Interviewer: Which surface of the Burkholderia cepacia complex ligand-binding protein SH3 does this antibody Fv cover?

Target: MNYVVTKPHRSEYPNPIRLNKGDPFVIGEKDQGPEGWDNWFFCTAPGQAGGWVPLQVIERLADGTGRALEDYTARELDVDAGETLIGFRILNGWVWCERLSCDDAGWVPLRNLEADGE

Starting Fv: VH: EVQLVESGGGLVQPGGSLRLSCAASGFTSSSKIDNWVRQAPGKGLEWVSYISGSSSTIYYADSVKGRFTISRDNAKNSLYLQMNSLRAEDTAVYYCARGGLMVVDDYYSNSLLYWGQGTLVTVSS VL: DIVMTQSPLSLPVTPGEPASISCRSSQSYNLLGGARVYDWYLQKPGQSPQLLIYLISNNASGVPDRFSGSGSGTDFTLKISRVEAEDVGVYYCMQSRFTYTFGQGTRLEIK

Co-folded model of the target and the binder:
Amino acid sequence: MNYVVTKPHRSEYPNPIRLNKGDPFVIGEKDQGPEGWDNWFFCTAPGQAGGWVPLQVIERLADGTGRALEDYTARELDVDAGETLIGFRILNGWVWCERLSCDDAGWVPLRNLEADGE
Amino acid sequence: EVQLVESGGGLVQPGGSLRLSCAASGFTSSSKIDNWVRQAPGKGLEWVSYISGSSSTIYYADSVKGRFTISRDNAKNSLYLQMNSLRAEDTAVYYCARGGLMVVDDYYSNSLLYWGQGTLVTVSS
Amino acid sequence: DIVMTQSPLSLPVTPGEPASISCRSSQSYNLLGGARVYDWYLQKPGQSPQLLIYLISNNASGVPDRFSGSGSGTDFTLKISRVEAEDVGVYYCMQSRFTYTFGQGTRLEIK
Repeated sequence: MNYVVTKPHRSEYPNPIRLNKGDPFVIGEKDQGPEGWDNWFFCTAPGQAGGWVPLQVIERLADGTGRALEDYTARELDVDAGETLIGFRILNGWVWCERLSCDDAGWVPLRNLEADGE
Repeated sequence: EVQLVESGGGLVQPGGSLRLSCAASGFTSSSKIDNWVRQAPGKGLEWVSYISGSSSTIYYADSVKGRFTISRDNAKNSLYLQMNSLRAEDTAVYYCARGGLMVVDDYYSNSLLYWGQGTLVTVSS
Repeated sequence: DIVMTQSPLSLPVTPGEPASISCRSSQSYNLLGGARVYDWYLQKPGQSPQLLIYLISNNASGVPDRFSGSGSGTDFTLKISRVEAEDVGVYYCMQSRFTYTFGQGTRLEIK
């Protein structure tokens, strides 16, 4: 999916959570942000500061903890208006994008993007 | 019925120029992602270039960078390929191909869903 | 950059028998969406290419269920459970992360 950035975005987390498939974590609070973001959970993993994890990555275990269903990172991409991006996946109001000008990738809010093609 | 029709192929000498056109019809939108793909005689497929709906995103294969220019006119539902400094290795059937966005389990695909019949470009002395 | 390597390059098959074509990418796109941007195309004799399989394993509209795709990492496979005469042609794998790269093609023929 080709996107053009309509509003700048800056990441809030210098050390985004990173999970490999099968990694355990504690499931925390659900995001209470804008519509479409309600399936993000703040999770903590051993040795990490924590971060937002989408419901689609979370296997909820019988003891109430989580296990990663796939490799995942909460890395966000810093972008400016007018930049062109390629989106590969959309989860809960966020798009995993790669920057065309360099080999850089991360989550960008869908509301900051405009589709450039169907 | 959706259709893509290429035109502008022909015989040209090395170092020459040629302009290909692709006319789209039957589509509900004129702003889809469009591509050129070529096939040398008896050889496999080679992607050449793509252009996004607004023309804001353009990519070229390394083999054609600096010599070929992709463009579009959405009002005319048309895609173009300006080919300069042509070489013998540019001899091929040139297809226009239009992207089809598909979403499976929140993953995007930008597959080459629609293809024209092709137009032959021959670069020979 | 990326090389897509197909095997075999020539595949003679008896009608009714299974066929399998392998494709290997020289690079892995392991994280999130990039790991799935692989397609299969069929070019029948005298025809333009047509989309067969997208996102590794999804049949395009009108493609019979005897065709199936699978794979992960750098290794992808197209299988035909029972080859029919209309399946003759050249099969291409393709990756589409930023730029598009086709494999060399596998020519399927009835023997």

Designer: A patch of strands around F88, R89 and W96, adjoining loops, and both ends of the target chain. Binder residues carry VH or VL, numbered sequentially along each chain; the rest are the target's. All structures and binding effects here are computed, not measured, and could be mistaken.

Interviewer: Is the candidate with VH S31K and VH Y108L worse at binding than the starting reference?

Designer: No, it is predicted to be better, and becomes the reference. In CDR-H3, leucine gives up tyrosine's contacts with M1, Y3 and G87 but keeps F88, I90 and the backbone hydrogen bond to F88. VH 31, in CDR-H1, only grazes G117 and E118 either way. The contacts don't explain the gain.

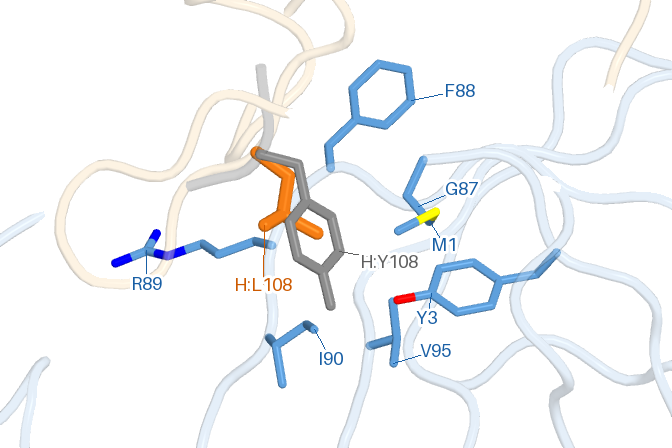
VH Y108L near target Y3, F88 and I90, with the old side chain gray, the new orange and the target blue. Here and below, any dashes link polar atoms that lie close in one sampled model; the text follows the consensus of the predictions, so the two can differ.

Interviewer: What do VH S52N, VH L101R and VL G33I do to affinity?

Designer: They sharply reduce predicted affinity. In CDR-H2, asparagine loses serine's hydrogen bond to D116, and neighboring VH G53 loses its bonds there too, which may be the cost. The CDR-H3 arginine still meets M1 and E118, while the CDR-L1 isoleucine settles against W96.

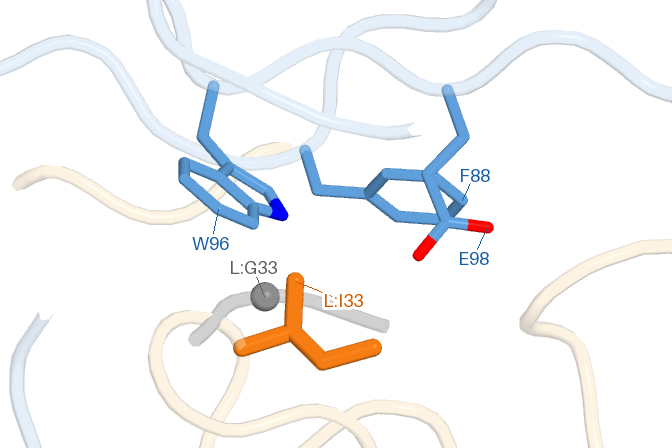
VL G33I with target F88, W96 and E98.

Interviewer: Do VL G33Y and VL G34R sacrifice binding strength?

Designer: Yes, in the prediction. Tyrosine reaches R89, W96 and W107 and hydrogen-bonds to E70 and R89, while arginine hardly engages. VH D106 loses its salt bridge to R89, so this bulk in CDR-L1 may disturb neighboring contacts.

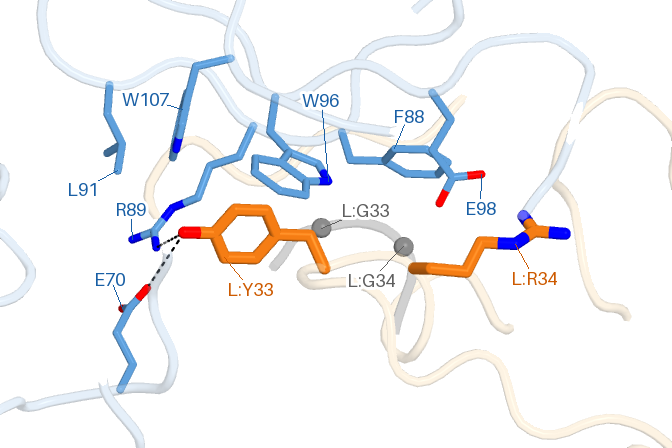
VL G33Y and G34R with target E70, R89, W96 and W107.

Interviewer: Tell me whether VH Y107K and VH L108S affect binding.

Designer: They seem to: predicted binding weakens greatly, and the Fv has no reliable placement. Lysine puts positive charge where tyrosine lay against the positive R89, and serine removes the hydrophobic side chain covering F88 and I90. Either could be responsible.

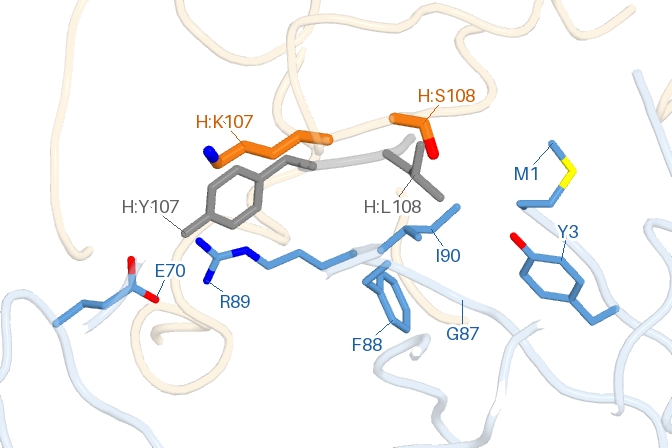
VH Y107K and L108S with target F88, R89 and I90.

Interviewer: Does the candidate with VH K31D, VH S56L and VH L101F gain or lose affinity?

Designer: It is predicted to lose affinity. Phenylalanine keeps leucine's partners, M1 and E118, and the new CDR-H2 leucine reaches V4. But VH G53 loses a backbone bond to D116, and aspartate near the acidic E118 may be unwelcome.

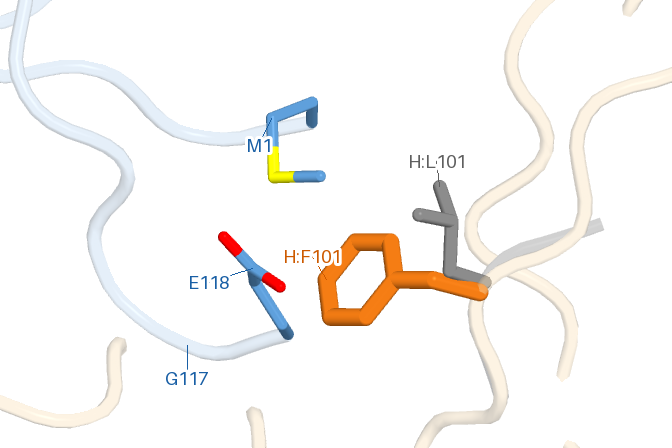
VH L101F with target M1, G117 and E118.

Interviewer: True or false: VH I33S, VH D106T and VL L32I would favor binding.

Designer: False; they are expected to disfavor it. In CDR-H1, serine drops isoleucine's contacts with N2 and G117, a plausible cost. The CDR-H3 threonine trades the R89 salt bridge for a hydrogen bond, and the CDR-L1 isoleucine keeps leucine's aromatic partners while adding T73.

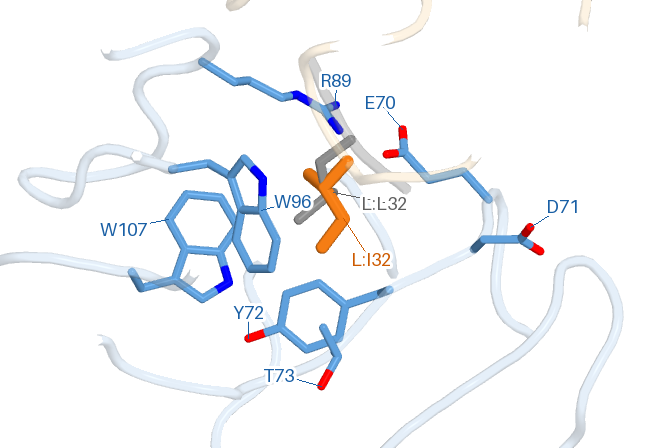
VL L32I with target Y72, T73, W96 and W107.

Interviewer: Is the candidate with VH I33S, VL L31K and VL A60F worse than the reference?

Designer: Yes, far worse in the model. Serine again leaves N2 and G117, and VL L32 loses W107. The CDR-L1 lysine merely brushes R18, a like charge, and VL 60 in CDR-L2 stays off the target. The repeated decline suggests VH I33 matters, though neither candidate isolates it.

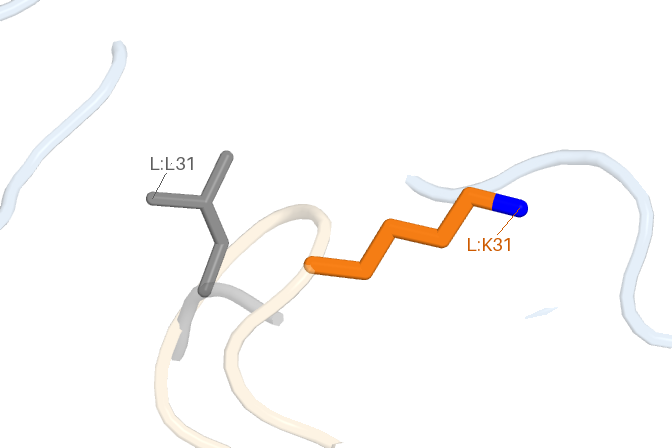
VL L31K, with the old binder laid onto the new pose and no target residue close enough to draw.

Interviewer: What do VH S29N, VH D106W and VL L32Y do to affinity?

Designer: They lower computed affinity. Tryptophan keeps the backbone bond to I90 but forfeits the R89 salt bridge. Tyrosine bonds to the D71 backbone and retains W96, yet loses Y72 and W107. VH 29 stays at CDR-H1's fringe, so the larger rings seem likelier causes.

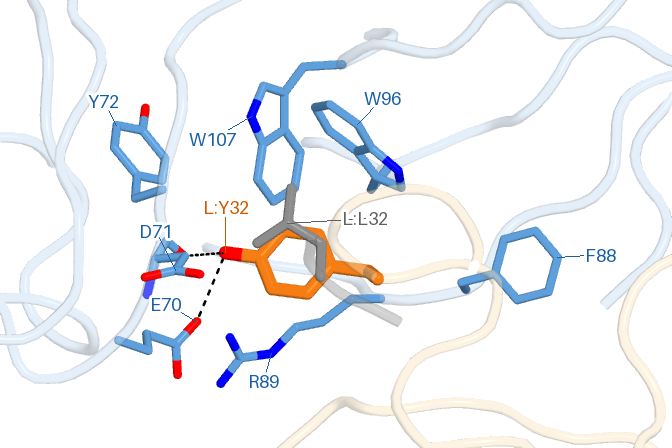
VL L32Y with target D71, Y72, W96 and W107.

Interviewer: Do VH S29D, VH Y59N and VL F98K sacrifice binding strength?

Designer: No, predicted strength improves, and this becomes the reference. In CDR-L3, lysine preserves phenylalanine's contacts with I86, E98 and L100, adds salt bridges to E98 and D103, and hydrogen-bonds to the R99 and C102 backbones. A long chain with a positive tip suits this partly greasy, partly acidic site. That probably outweighs VH 59 in CDR-H2 easing off L100; VH D29 makes no lasting contact.

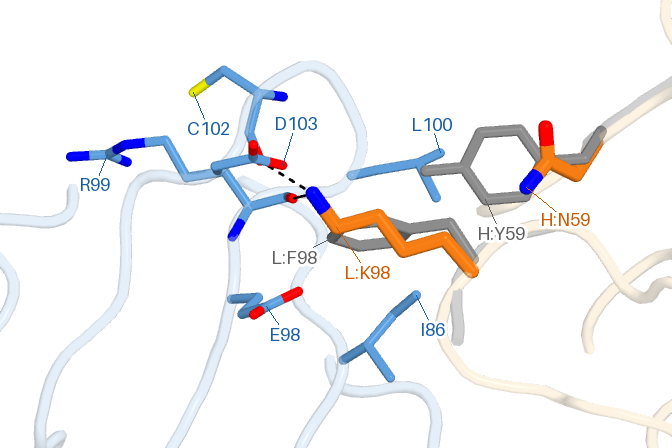
VL F98K and VH Y59N with target I86, E98, L100 and D103.

Interviewer: Tell me whether VH G53N, VH S56D and VH D106S affect binding.

Designer: Apparently so: modelled binding weakens. Asparagine loses glycine's backbone bond to D116, and the new aspartate sits near that same acid. Serine hydrogen-bonds to R89 but lacks the salt bridge and the L91 contact. Any of these could contribute.

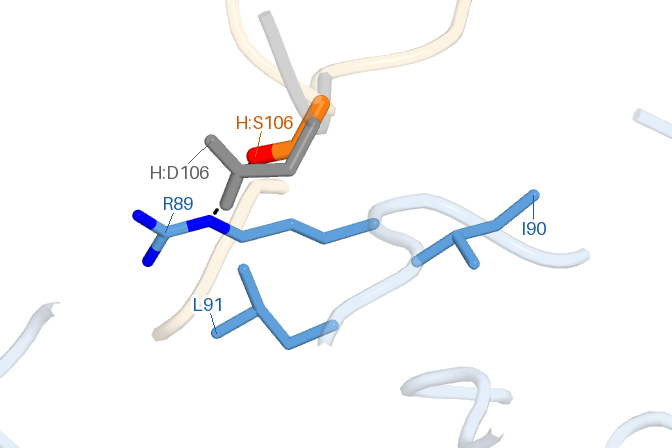
VH D106S with target R89, I90 and L91.

Interviewer: Does the candidate with VH D106T, VL G33N and VL G34S gain or lose affinity?

Designer: It gains predicted affinity and becomes the reference. The glycines hardly engaged the target. Now asparagine hydrogen-bonds to R89 and rests against W96 and W107, while serine meets F88 and bonds to E98. Threonine swaps the R89 salt bridge for a hydrogen bond and keeps L91. Since it also appeared in a losing candidate, I suspect the compact polar CDR-L1 pair drives the gain.

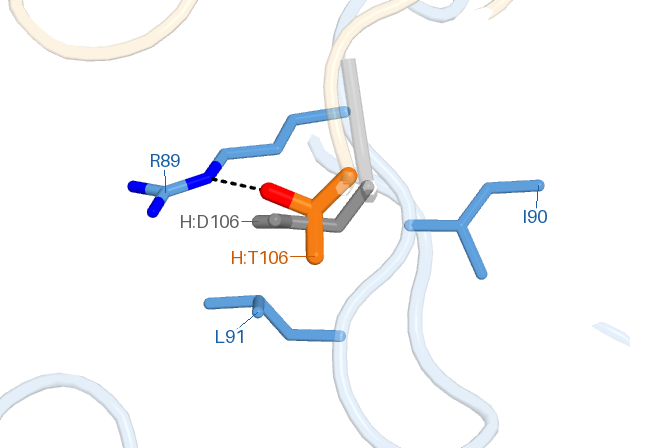
VH D106T with target R89, I90 and L91.

Interviewer: True or false: VH S54L, VH T57K and VH Y107W would favor binding.

Designer: False; the prediction is weaker binding. Leucine in CDR-H2 loses serine's side-chain hydrogen bond to D116, and tryptophan loses tyrosine's to R89. Lysine newly reaches N2, I86 and L100, but VH I33 slips off N2 and G117. Those hydroxyls may be worth more than added bulk.

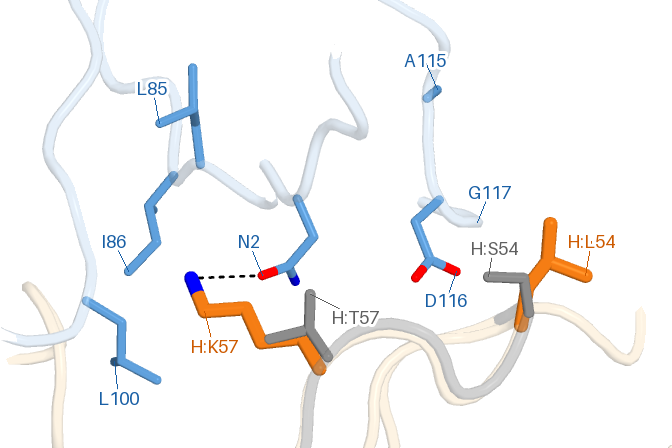
VH T57K and S54L with target N2, I86, L100 and D116.

Interviewer: Is the candidate with VH S52R, VH T57M and VL R97D worse than the reference?

Designer: Yes, it is predicted to be much worse. In CDR-L3, aspartate replaces arginine's salt bridges to E98 and D103 with likely repulsion from E98. VH 52 also loses D116 again. Methionine's new contacts with N2, T84, I86 and L100 apparently cannot compensate.

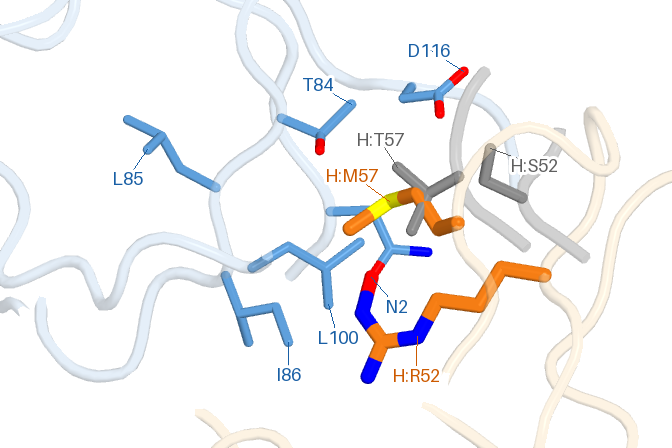
VH T57M and S52R with target N2, T84, I86 and D116.

Interviewer: What do VH Y50E, VH G53R and VL L32W do to affinity?

Designer: They cut predicted affinity steeply. In CDR-H2, glutamate loses tyrosine's hydrogen bond to N2, although arginine maintains backbone bonding to D116. Tryptophan keeps D71 but leaves W96, and VH K32 lets go of E118. The damage may be shared.

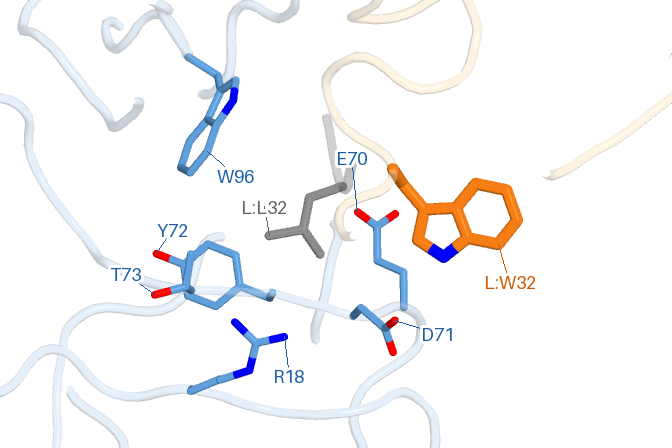
VL L32W with target D71, Y72 and W96.

Interviewer: Do VH Y107F and VL L32R sacrifice binding strength?

Designer: Yes, predicted strength falls. Phenylalanine still lies against R89 but has no hydroxyl to bond with it. Arginine leaves D71 and W96 for E70. Both losses are plausible causes.

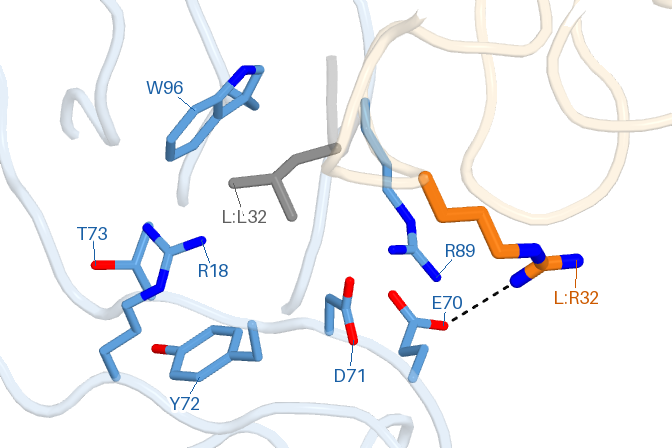
VL L32R with target E70, D71 and W96.

Interviewer: Tell me whether VH T106W and VL K98R affect binding.

Designer: They seem to: computed binding weakens. Tryptophan adds contact with Q56 but loses the R89 hydrogen bond. Arginine keeps the salt bridges yet loses the R99 backbone bond, so charge alone may not reproduce lysine's fit.

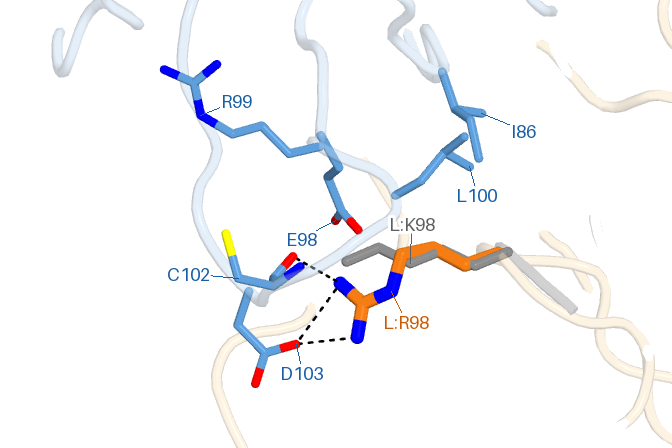
VL K98R with target E98, R99, C102 and D103.

Interviewer: Does the candidate with VH G100S, VH N110E and VL N59R gain or lose affinity?

Designer: Neither; predicted affinity is about unchanged, so the reference stands. VH 100 in CDR-H3 and VL 59 in CDR-L2 stay clear of the target. The CDR-H3 glutamate picks up M1, perhaps offset by contacts lost at N2 and G117.

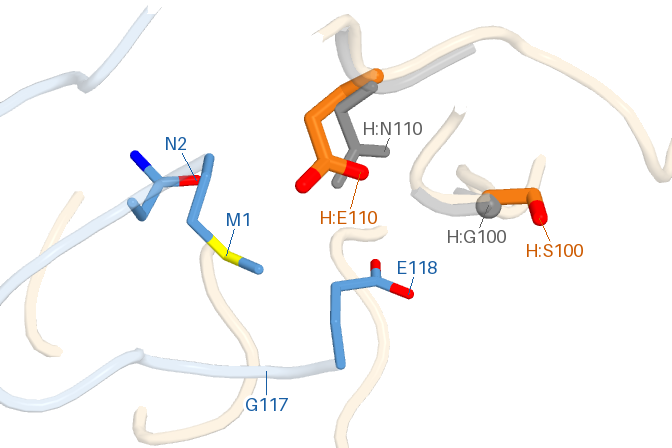
VH N110E and G100S with target M1, N2, G117 and E118.

Interviewer: Which design comes out best?

Designer: The one carrying VH S29D, S31K, Y59N, D106T and Y108L with VL G33N, G34S and F98K. It is predicted to bind far better than the start, with a confidently modelled interface.

Final Fv: VH: EVQLVESGGGLVQPGGSLRLSCAASGFTDSKKIDNWVRQAPGKGLEWVSYISGSSSTINYADSVKGRFTISRDNAKNSLYLQMNSLRAEDTAVYYCARGGLMVVDTYLSNSLLYWGQGTLVTVSS VL: DIVMTQSPLSLPVTPGEPASISCRSSQSYNLLNSARVYDWYLQKPGQSPQLLIYLISNNASGVPDRFSGSGSGTDFTLKISRVEAEDVGVYYCMQSRKTYTFGQGTRLEIK

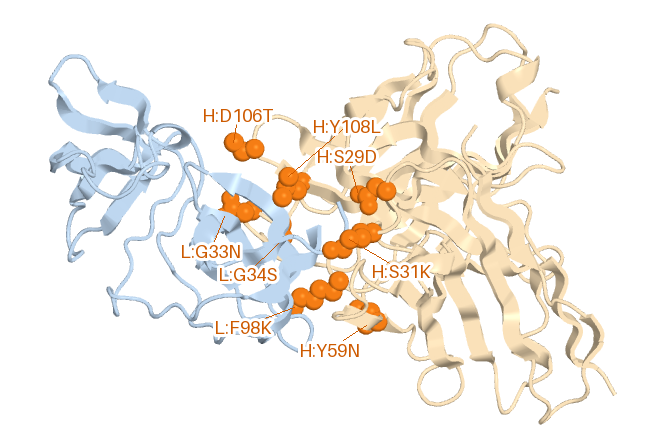
The whole final complex, target pale blue and binder pale orange, with side chains that differ from the start as orange spheres.

Interviewer: What does this target want from a binder?

Designer: The predictions favor positive charge at VL 97 and 98, facing E98 and D103, with lysine at VL 98. Along F88 to L91, they favor VH T106, Y107 and L108, combining backbone hydrogen bonds, polar contacts with R89 and hydrophobic cover. Around W96, they favor leucine at VL 32 and compact polar residues at VL 33 and 34. At the target's ends, they favor small VH S52, G53 and S54 bonding to D116, with VH I33 and Y50 against N2.

They argue against acid facing E98, bulky replacements in CDR-L1 or at VH 106, and removing the hydroxyls that hold D116 and R89. Because the replacements came in groups, each single-position preference remains an inference.